# Designing a minibinder against pyocin activator protein PrtN

The target is pyocin activator protein PrtN from Rhodobacterales.

Target sequence: MTTLMLLLARHDGQEDLSFREMAKEYFGLEPEALERKMKNGRIQFDLPTKGANAIRTSRIPLTHLAKYIQERRAAAIGGMKEYGQD

Starting binder: SMSMPELISNSLAYAEILVKEGAKVAKEEKKQKKEGGKEAVEKAEKAADKKVAQLFNFLFKLISLILENPHSPALAALEKQAKRVQEAIAGFS

The two are predicted to dock like this:
């Protein structure tokens, strides 16, 4: 079952989330804190649309979030392997 | 390759290590921002950037396990560690 299908099931078939919903549910951050960490480079989360002025009003498609989760999962696997060597 | 129970168990253990390391790095960054010179602050900020990236990548690994295993007896533990990783990230500026 793909990440997208799992997200659709979790969100009752909704195709996107508000930035606020996404920030709180997935990052565990208030939207203002997530925006701050995105702007200072501590969190790398590219918006699916252009327009730097609209970060907190953005809608986040589940397709975008699914791709993001898959990318972060792949990056995390490398870190776990290095831990086993330390 | 690793079985799903093994992957979950290893992921829970690694989360614990990352959270503890994250707290140390965040504390060191705060200390150097108060007391350090320019080079010490820059070093501490780079270490924080690297650690936040590790925590944040791993958060989404835990989230993927939660999504894939909604009926696992380990679900509560996965959700707990995901919240702890989220809190560790929030501890950085």
């Amino acid at each position: 079952m793909t990440t997208l299908m799992l997200l659709l099931a979790r969100h009752d078939g909704q195709e996107d989330l508000s930035f606020r919903e996404m920030a709180k549910e997935y990052f565990g951050l208030e939207p203002e804190a997530l925006e701050r960490k995105m702007k200072n480079g501590r969190i790398q989360f590219d918006l699916p649309t252009k327009g730097a002025n609209a970060i907190r009003t953005s809608r986040i498609p589940l397709t975008h979030l699914a791709k993001y989760i898959q990318e972060r999962r792949a990056a995390a696997i490398g870190g776990m392997k290095e831990y086993g060597q330390d | 390759s690793m079985s799903m129970p093994e992957l979950i168990s290893n992921s829970l253990a690694y989360a614990e290590i990352l959270v503890k390391e994250g707290a140390k790095v965040a504390k060191e960054e705060k200390k150097q921002k108060k007391e350090g010179g320019k080079e010490a602050v820059e070093k501490a900020e780079k270490a924080a950037d690297k650690k936040v990236a590790q925590l944040f990548n791993f958060l989404f690994k835990l989230i993927s396990l939660i999504l894939e295993n909604p009926h696992s007896p380990a679900l509560a533990a996965l959700e707990k560690q995901a919240k702890r990783v989220q809190e560790a990230i929030a501890g950085f500026s």

All structures and outcomes here are model predictions, so experiments could tell a different story.

## Step 1: Position 57

Changing binder asparagine 57 to aspartate, in helix 2, ranks worse than the start. The hydrogen bond to target Arg72 becomes a salt bridge, while contact with target Ala75 and Ala76 remains. Beside those nonpolar residues, stripping water from a charge may cost more than the pairing repays.

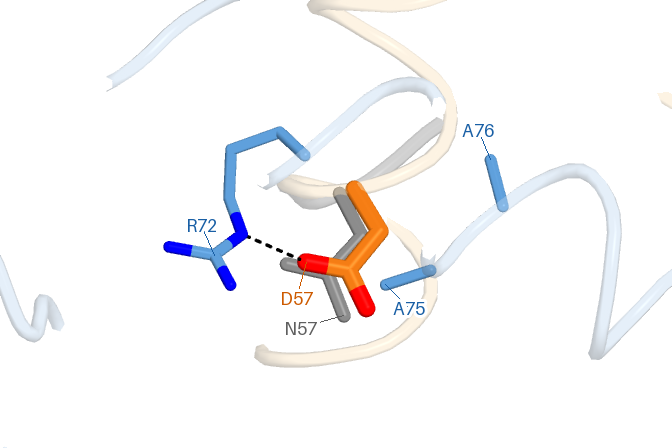
Asparagine 57 to aspartate, with the old side chain gray, the new one orange, and target Arg72, Ala75 and Ala76 blue. The close-ups each come from a single predicted structure, whose polar contacts are dashed; the text goes by what most predictions agree on, which may be fewer bonds.

## Step 2: Position 57

With asparagine 57 to tryptophan, predicted affinity decreases sharply. No reliable bound arrangement emerges. Plausibly, the bulky indole does not fit where the small amide meets target Arg72.

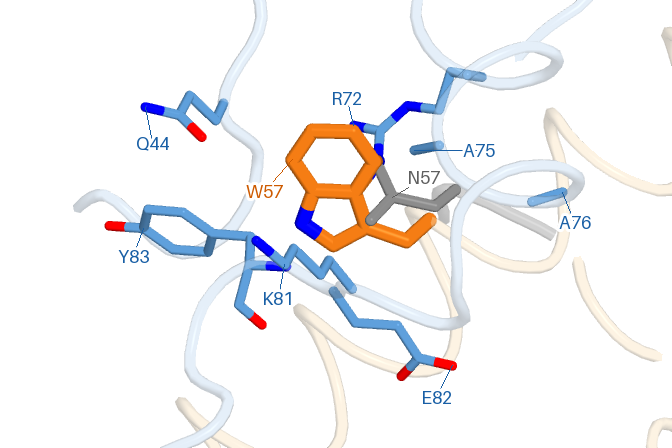
Asparagine 57 to tryptophan, with target Arg72, Ala75, Ala76 and Tyr83.

## Step 3: Positions 14 and 90

Tyrosine 14 to valine in helix 1, with alanine 90 to arginine in helix 3, ranks better and becomes the working design. Val14 gives up the tyrosine's contacts with target Gly79 and Tyr83 but stays against target Met80, while binder Leu18 and Glu21 now reach that Tyr83. Where alanine only grazed the surface, Arg90 hydrogen-bonds to the target's Gly28 backbone and lies against its Leu29. Either change could be responsible.

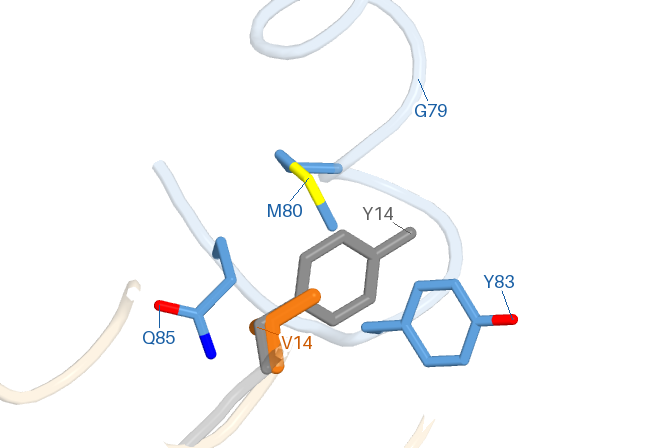
Tyrosine 14 to valine, with target Gly79, Met80, Tyr83 and Gln85.

## Step 4: Positions 41, 57 and 58

Valine 41 to isoleucine, asparagine 57 to aspartate and phenylalanine 58 to valine, all in helix 2, together rank far worse than the working design. Neither residue at 41 makes lasting target contact. Asp57 pairs with target Arg72 but leaves the nearby alanines, and Val58 loses target Met80. The aspartate, already unfavorable alone, probably contributes.

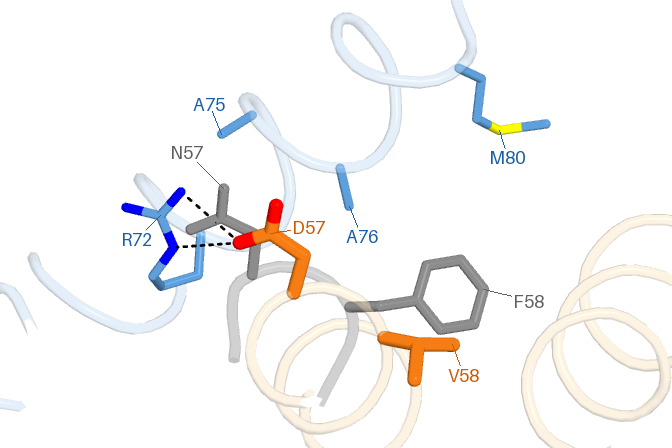
Asparagine 57 to aspartate and phenylalanine 58 to valine, with target Arg72, Ala76 and Met80.

## Step 5: Position 92

Phenylalanine 92 to methionine, in the binder's terminal loop, is predicted to bind far worse. Its backbone hydrogen bond to target Lys37 survives, although binder Leu59 loses target Phe27. These contacts do not explain so large a drop.

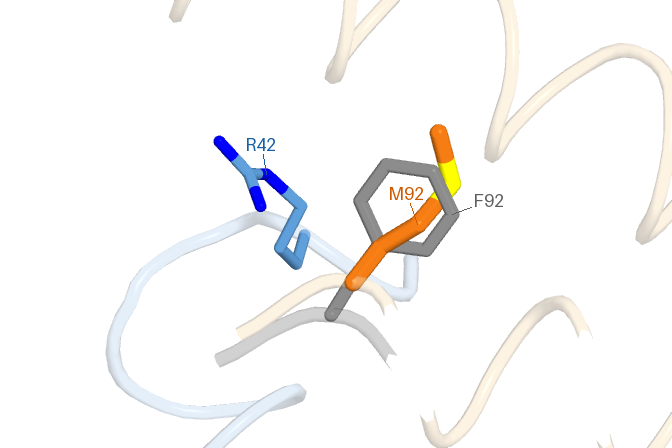
Phenylalanine 92 to methionine, with target Arg42.

## Step 6: Positions 2, 57 and 86

Combining methionine 2 to lysine, asparagine 57 to aspartate and glutamine 86 to leucine ranks far worse. The binder cannot be placed with confidence. In the working design, its Met2 is peripheral, but Gln86 in helix 3 hydrogen-bonds to the backbone of target Tyr26. A leucine side chain cannot do that, which may compound the aspartate's cost.

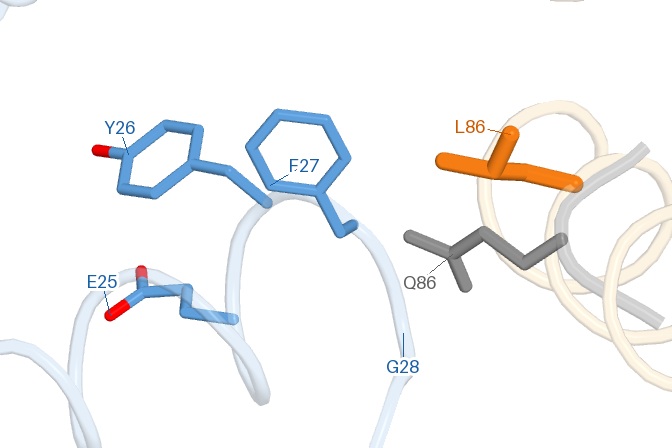
Glutamine 86 to leucine, overlaid on the earlier design's pose, with target Tyr26, Phe27 and Gly28.

## Step 7: Positions 29, 64 and 93

After glutamate 29 to arginine, serine 64 to valine and serine 93 to aspartate, predicted affinity decreases greatly. Arg29 in helix 1 puts a like charge beside target Arg42, replacing a salt bridge. Val64 in helix 2 loses the hydrogen bond to target Arg73, which also parts from binder Glu68. New salt bridges, from Asp93 to target Lys37 and binder Glu45 to target Arg42, apparently cannot compensate.

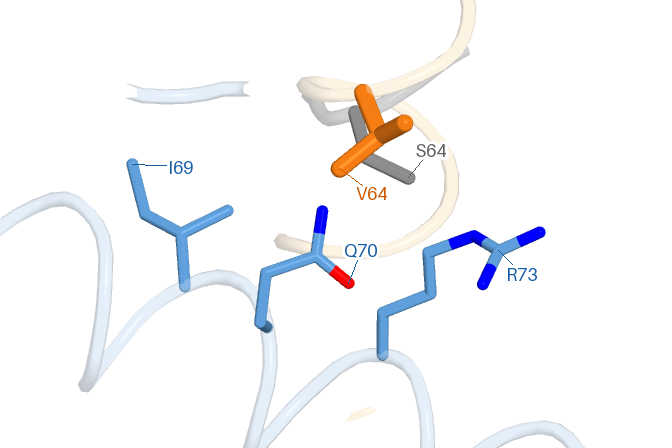
Serine 64 to valine, with target Ile69, Gln70 and Arg73.

## Step 8: Positions 61 and 86

Lysine 61 to tryptophan plus glutamine 86 to threonine is predicted to bind far worse. Trp61 in helix 2 extends onto target Ile77 and Met80, while the shorter Thr86 bonds to the target backbone at Phe27 instead of Tyr26. The ring's bulk or the moved bond could outweigh the broader contact.

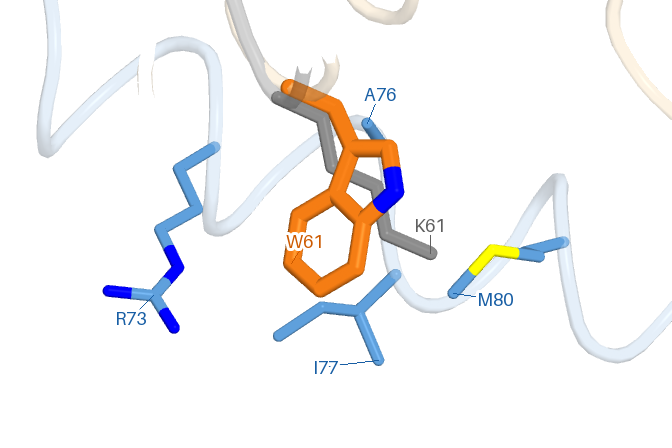
Lysine 61 to tryptophan, with target Arg73, Ala76, Ile77 and Met80.

## Step 9: Positions 18 and 52

Leucine 18 to lysine with valine 52 to proline ranks far worse. The modelled complex is too uncertain to read. Lysine would add charge where Leu18 rests on target Tyr83, and proline, lacking a backbone NH, may distort helix 2 beside target Arg42.

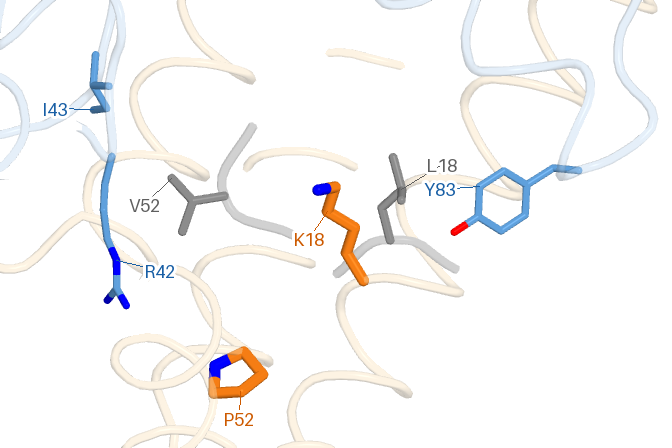
Leucine 18 to lysine and valine 52 to proline, overlaid on the earlier design's pose, with target Arg42, Ile43 and Tyr83.

## Step 10: Positions 49, 54 and 86

With aspartate 49 to glutamate, glutamine 54 to lysine and glutamine 86 to isoleucine, predicted affinity decreases steeply. In helix 2, Glu49 loses the salt bridge to target Arg42, and Lys54 finds no stable partner. Ile86 touches target Phe27 but lacks the bond to the target's Tyr26 backbone. The whole binder shifts, perhaps because those polar contacts help position it.

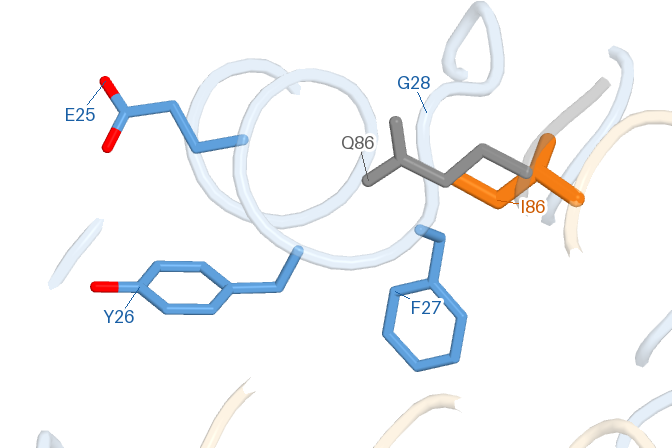
Glutamine 86 to isoleucine, with target Tyr26, Phe27 and Gly28.

## Step 11: Position 56

Phenylalanine 56 to valine, in helix 2, is predicted to bind better and is carried forward. The ring touched target Ile43, Tyr68 and Arg72, of which valine keeps only Ile43. The smaller residue may relieve crowding, though the contacts alone do not explain the gain.

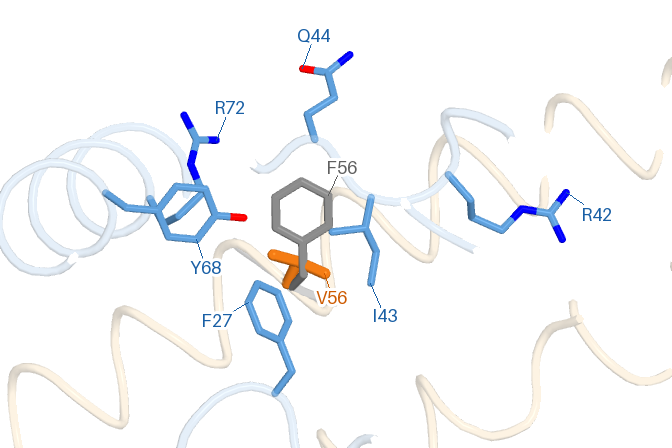
Phenylalanine 56 to valine, with target Ile43, Tyr68 and Arg72.

## Step 12: Position 58

Phenylalanine 58 to valine alone ranks about the same and is not kept. Valine gives up target Met80 and only brushes target Ala76, suggesting that the ring is dispensable in this design.

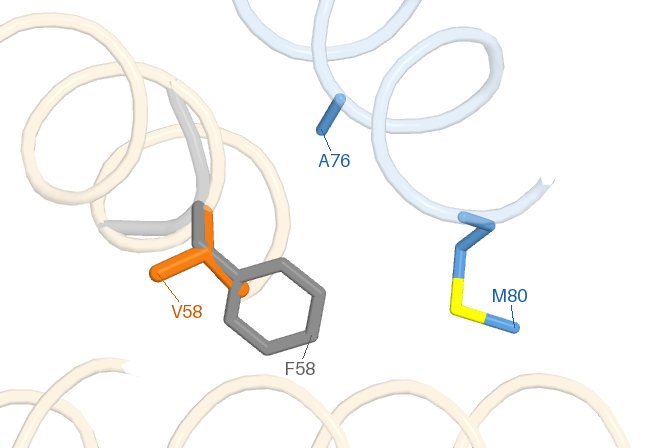
Phenylalanine 58 to valine, with target Ala76 and Met80.

## Step 13: Position 60

Changing phenylalanine 60 to glycine, in helix 2, decreases predicted affinity. The ring nestles among target Tyr26, Phe27, Tyr68, Ile69 and Arg72, a largely hydrophobic pocket that glycine hardly reaches. Lost burial is the likely cost, and glycine may also loosen the helix.

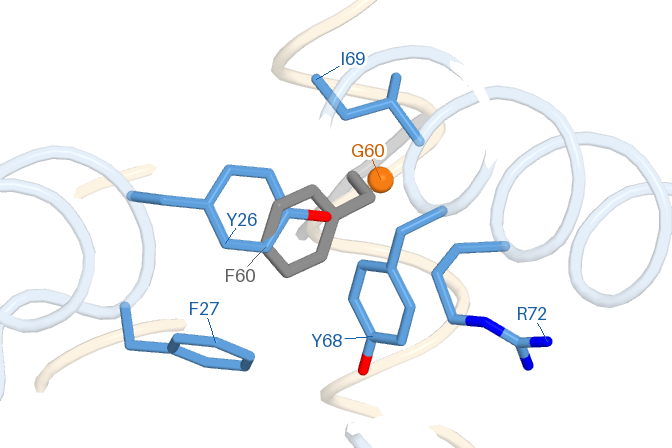
Phenylalanine 60 to glycine, with target Tyr26, Phe27, Tyr68, Ile69 and Arg72.

## Step 14: Positions 21, 58 and 61

Glutamate 21 to lysine, phenylalanine 58 to valine and lysine 61 to leucine together increase predicted affinity, and all join the working design. Where Glu21 in helix 1 no longer had a steady partner, Lys21 hydrogen-bonds to the backbone of target Gln85 and Asp86. Val58 trades target Met80 for Tyr83. Leu61 spreads from target Ala76 onto Arg73 and Ile77, whose hydrocarbon surfaces plausibly suit it. No single change can take the credit.

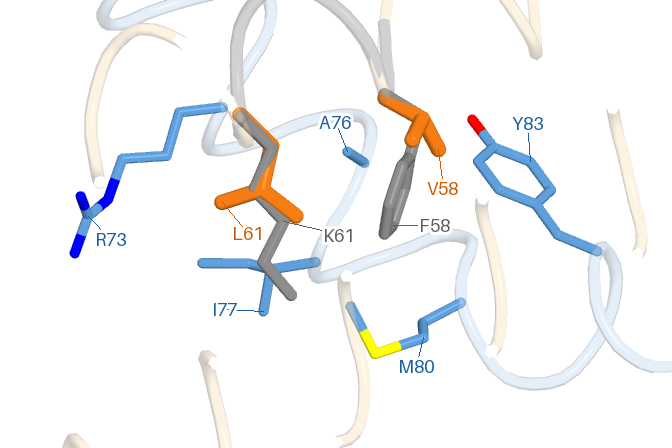
Lysine 61 to leucine and phenylalanine 58 to valine, with target Arg73, Ala76, Ile77, Met80 and Tyr83.

## Step 15: Positions 48, 86 and 93

Alanine 48 to leucine, glutamine 86 to arginine and serine 93 to glutamine leave predicted affinity about level, so none is kept. Arg86 preserves the bond to the target's Tyr26 backbone and also reaches that of Glu25. Leu48 in helix 2 leans on target Arg42, which loses its bonds to binder positions 29 and 93. Gains and losses may cancel.

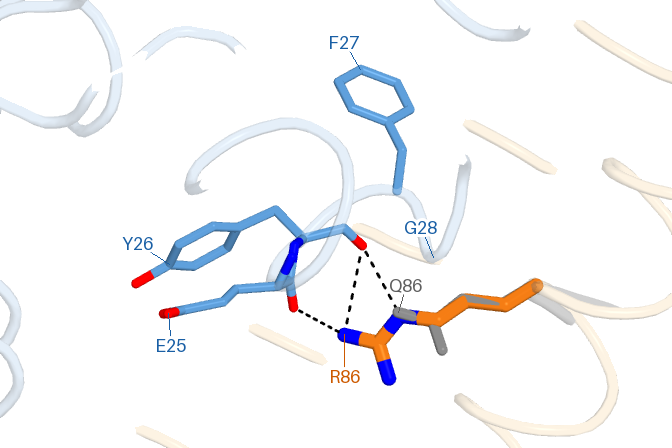
Glutamine 86 to arginine, with target Glu25, Tyr26, Phe27 and Gly28.

## Step 16: Positions 7, 60 and 61

Leucine 7 to isoleucine, phenylalanine 60 to leucine and leucine 61 to valine together rank far worse. Ile7 in helix 1 loses target Ile77, Leu60 loses target Tyr26 and Phe27, and Val61 retains only target Arg73. All remain hydrophobic, so reach and shape seem to matter.

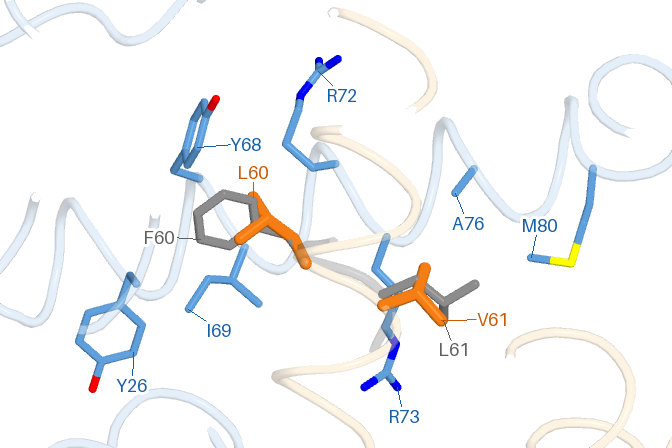
Phenylalanine 60 to leucine and leucine 61 to valine, with target Tyr26, Tyr68, Ile69, Arg73 and Ala76.

## Step 17: Position 49

Aspartate 49 to leucine is predicted to bind about equally well, and the working design stands. Nonpolar contact with target Arg42 replaces the salt bridge. Arginine offers a hydrocarbon stem as well as a charged tip, which may explain the even trade.

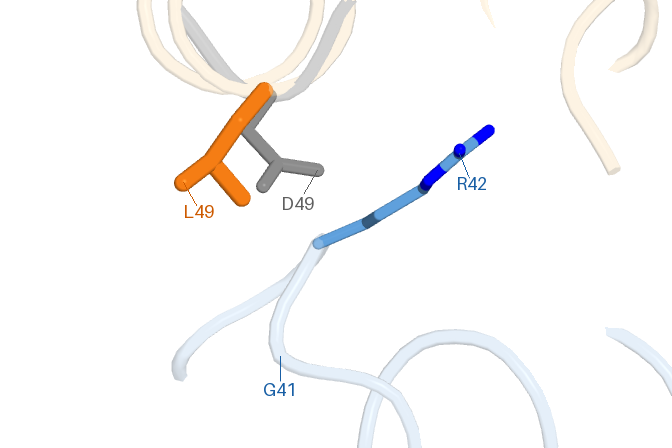
Aspartate 49 to leucine, with target Gly41 and Arg42.

## Step 18: Position 63

Isoleucine 63 to tryptophan, in helix 2, ranks about the same and is not adopted. Tryptophan stays against target Tyr26, bonds to its backbone and reaches target Arg10 and Glu25. The contacts leave it unclear why this brings no gain.

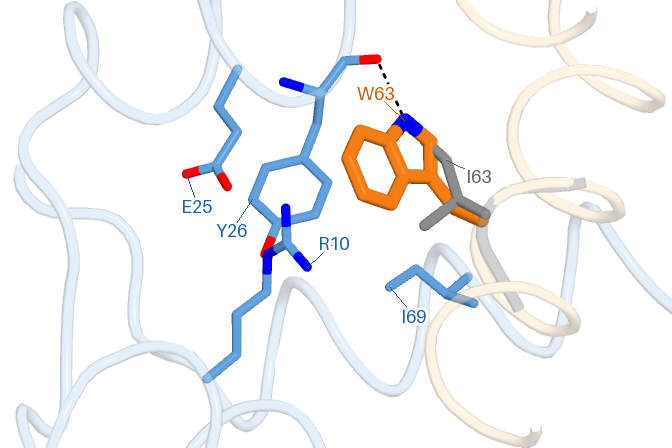
Isoleucine 63 to tryptophan, with target Arg10, Glu25 and Tyr26.

## What the target wants

The best design is the one from step 14, which ranks far better than the start and has a confidently predicted interface. It carries tyrosine 14 to valine, glutamate 21 to lysine, phenylalanine 56 to valine, phenylalanine 58 to valine, lysine 61 to leucine and alanine 90 to arginine.

Final binder: SMSMPELISNSLAVAEILVKKGAKVAKEEKKQKKEGGKEAVEKAEKAADKKVAQLVNVLFLLISLILENPHSPALAALEKQAKRVQEAIRGFS

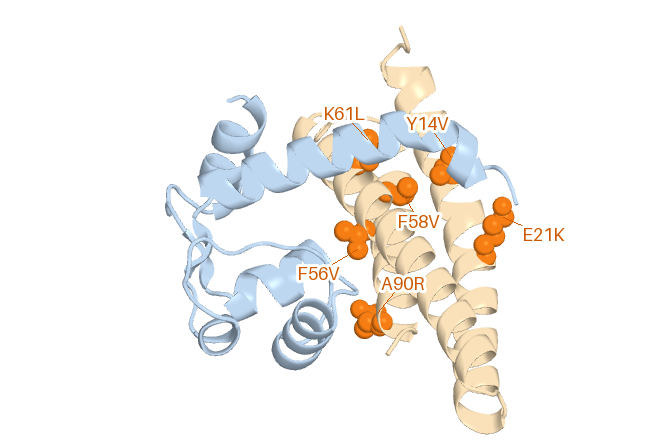
The whole final complex, with the target pale blue, the binder pale orange and side chains that differ from the start as orange spheres.

The predictions favor a fitted hydrophobic face on binder helix 2. Single changes give the clearest evidence: Phe60 in the pocket around target Tyr26 and Tyr68, a compact valine at 56 against target Ile43, and neutral Asn57 bonding to target Arg72. Phenylalanine is also preferred to methionine at binder position 92, for unclear reasons.

Grouped changes more tentatively favor binder Leu61 against target Ile77, and nonpolar residues at 14 and 18 against target Met80 and Tyr83. They also favor long hydrogen-bond donors at binder positions 21, 86 and 90 to reach the target backbone, with binder Glu29 and Ser64 facing target Arg42 and Arg73, respectively. Binder positions 49, 58 and 63 allow some latitude.

The predictions argue against aspartate or tryptophan at 57 and against emptying the pocket at 60. With less certainty, they disfavor proline within helix 2, positive charge at 29, and short or purely nonpolar side chains at 86.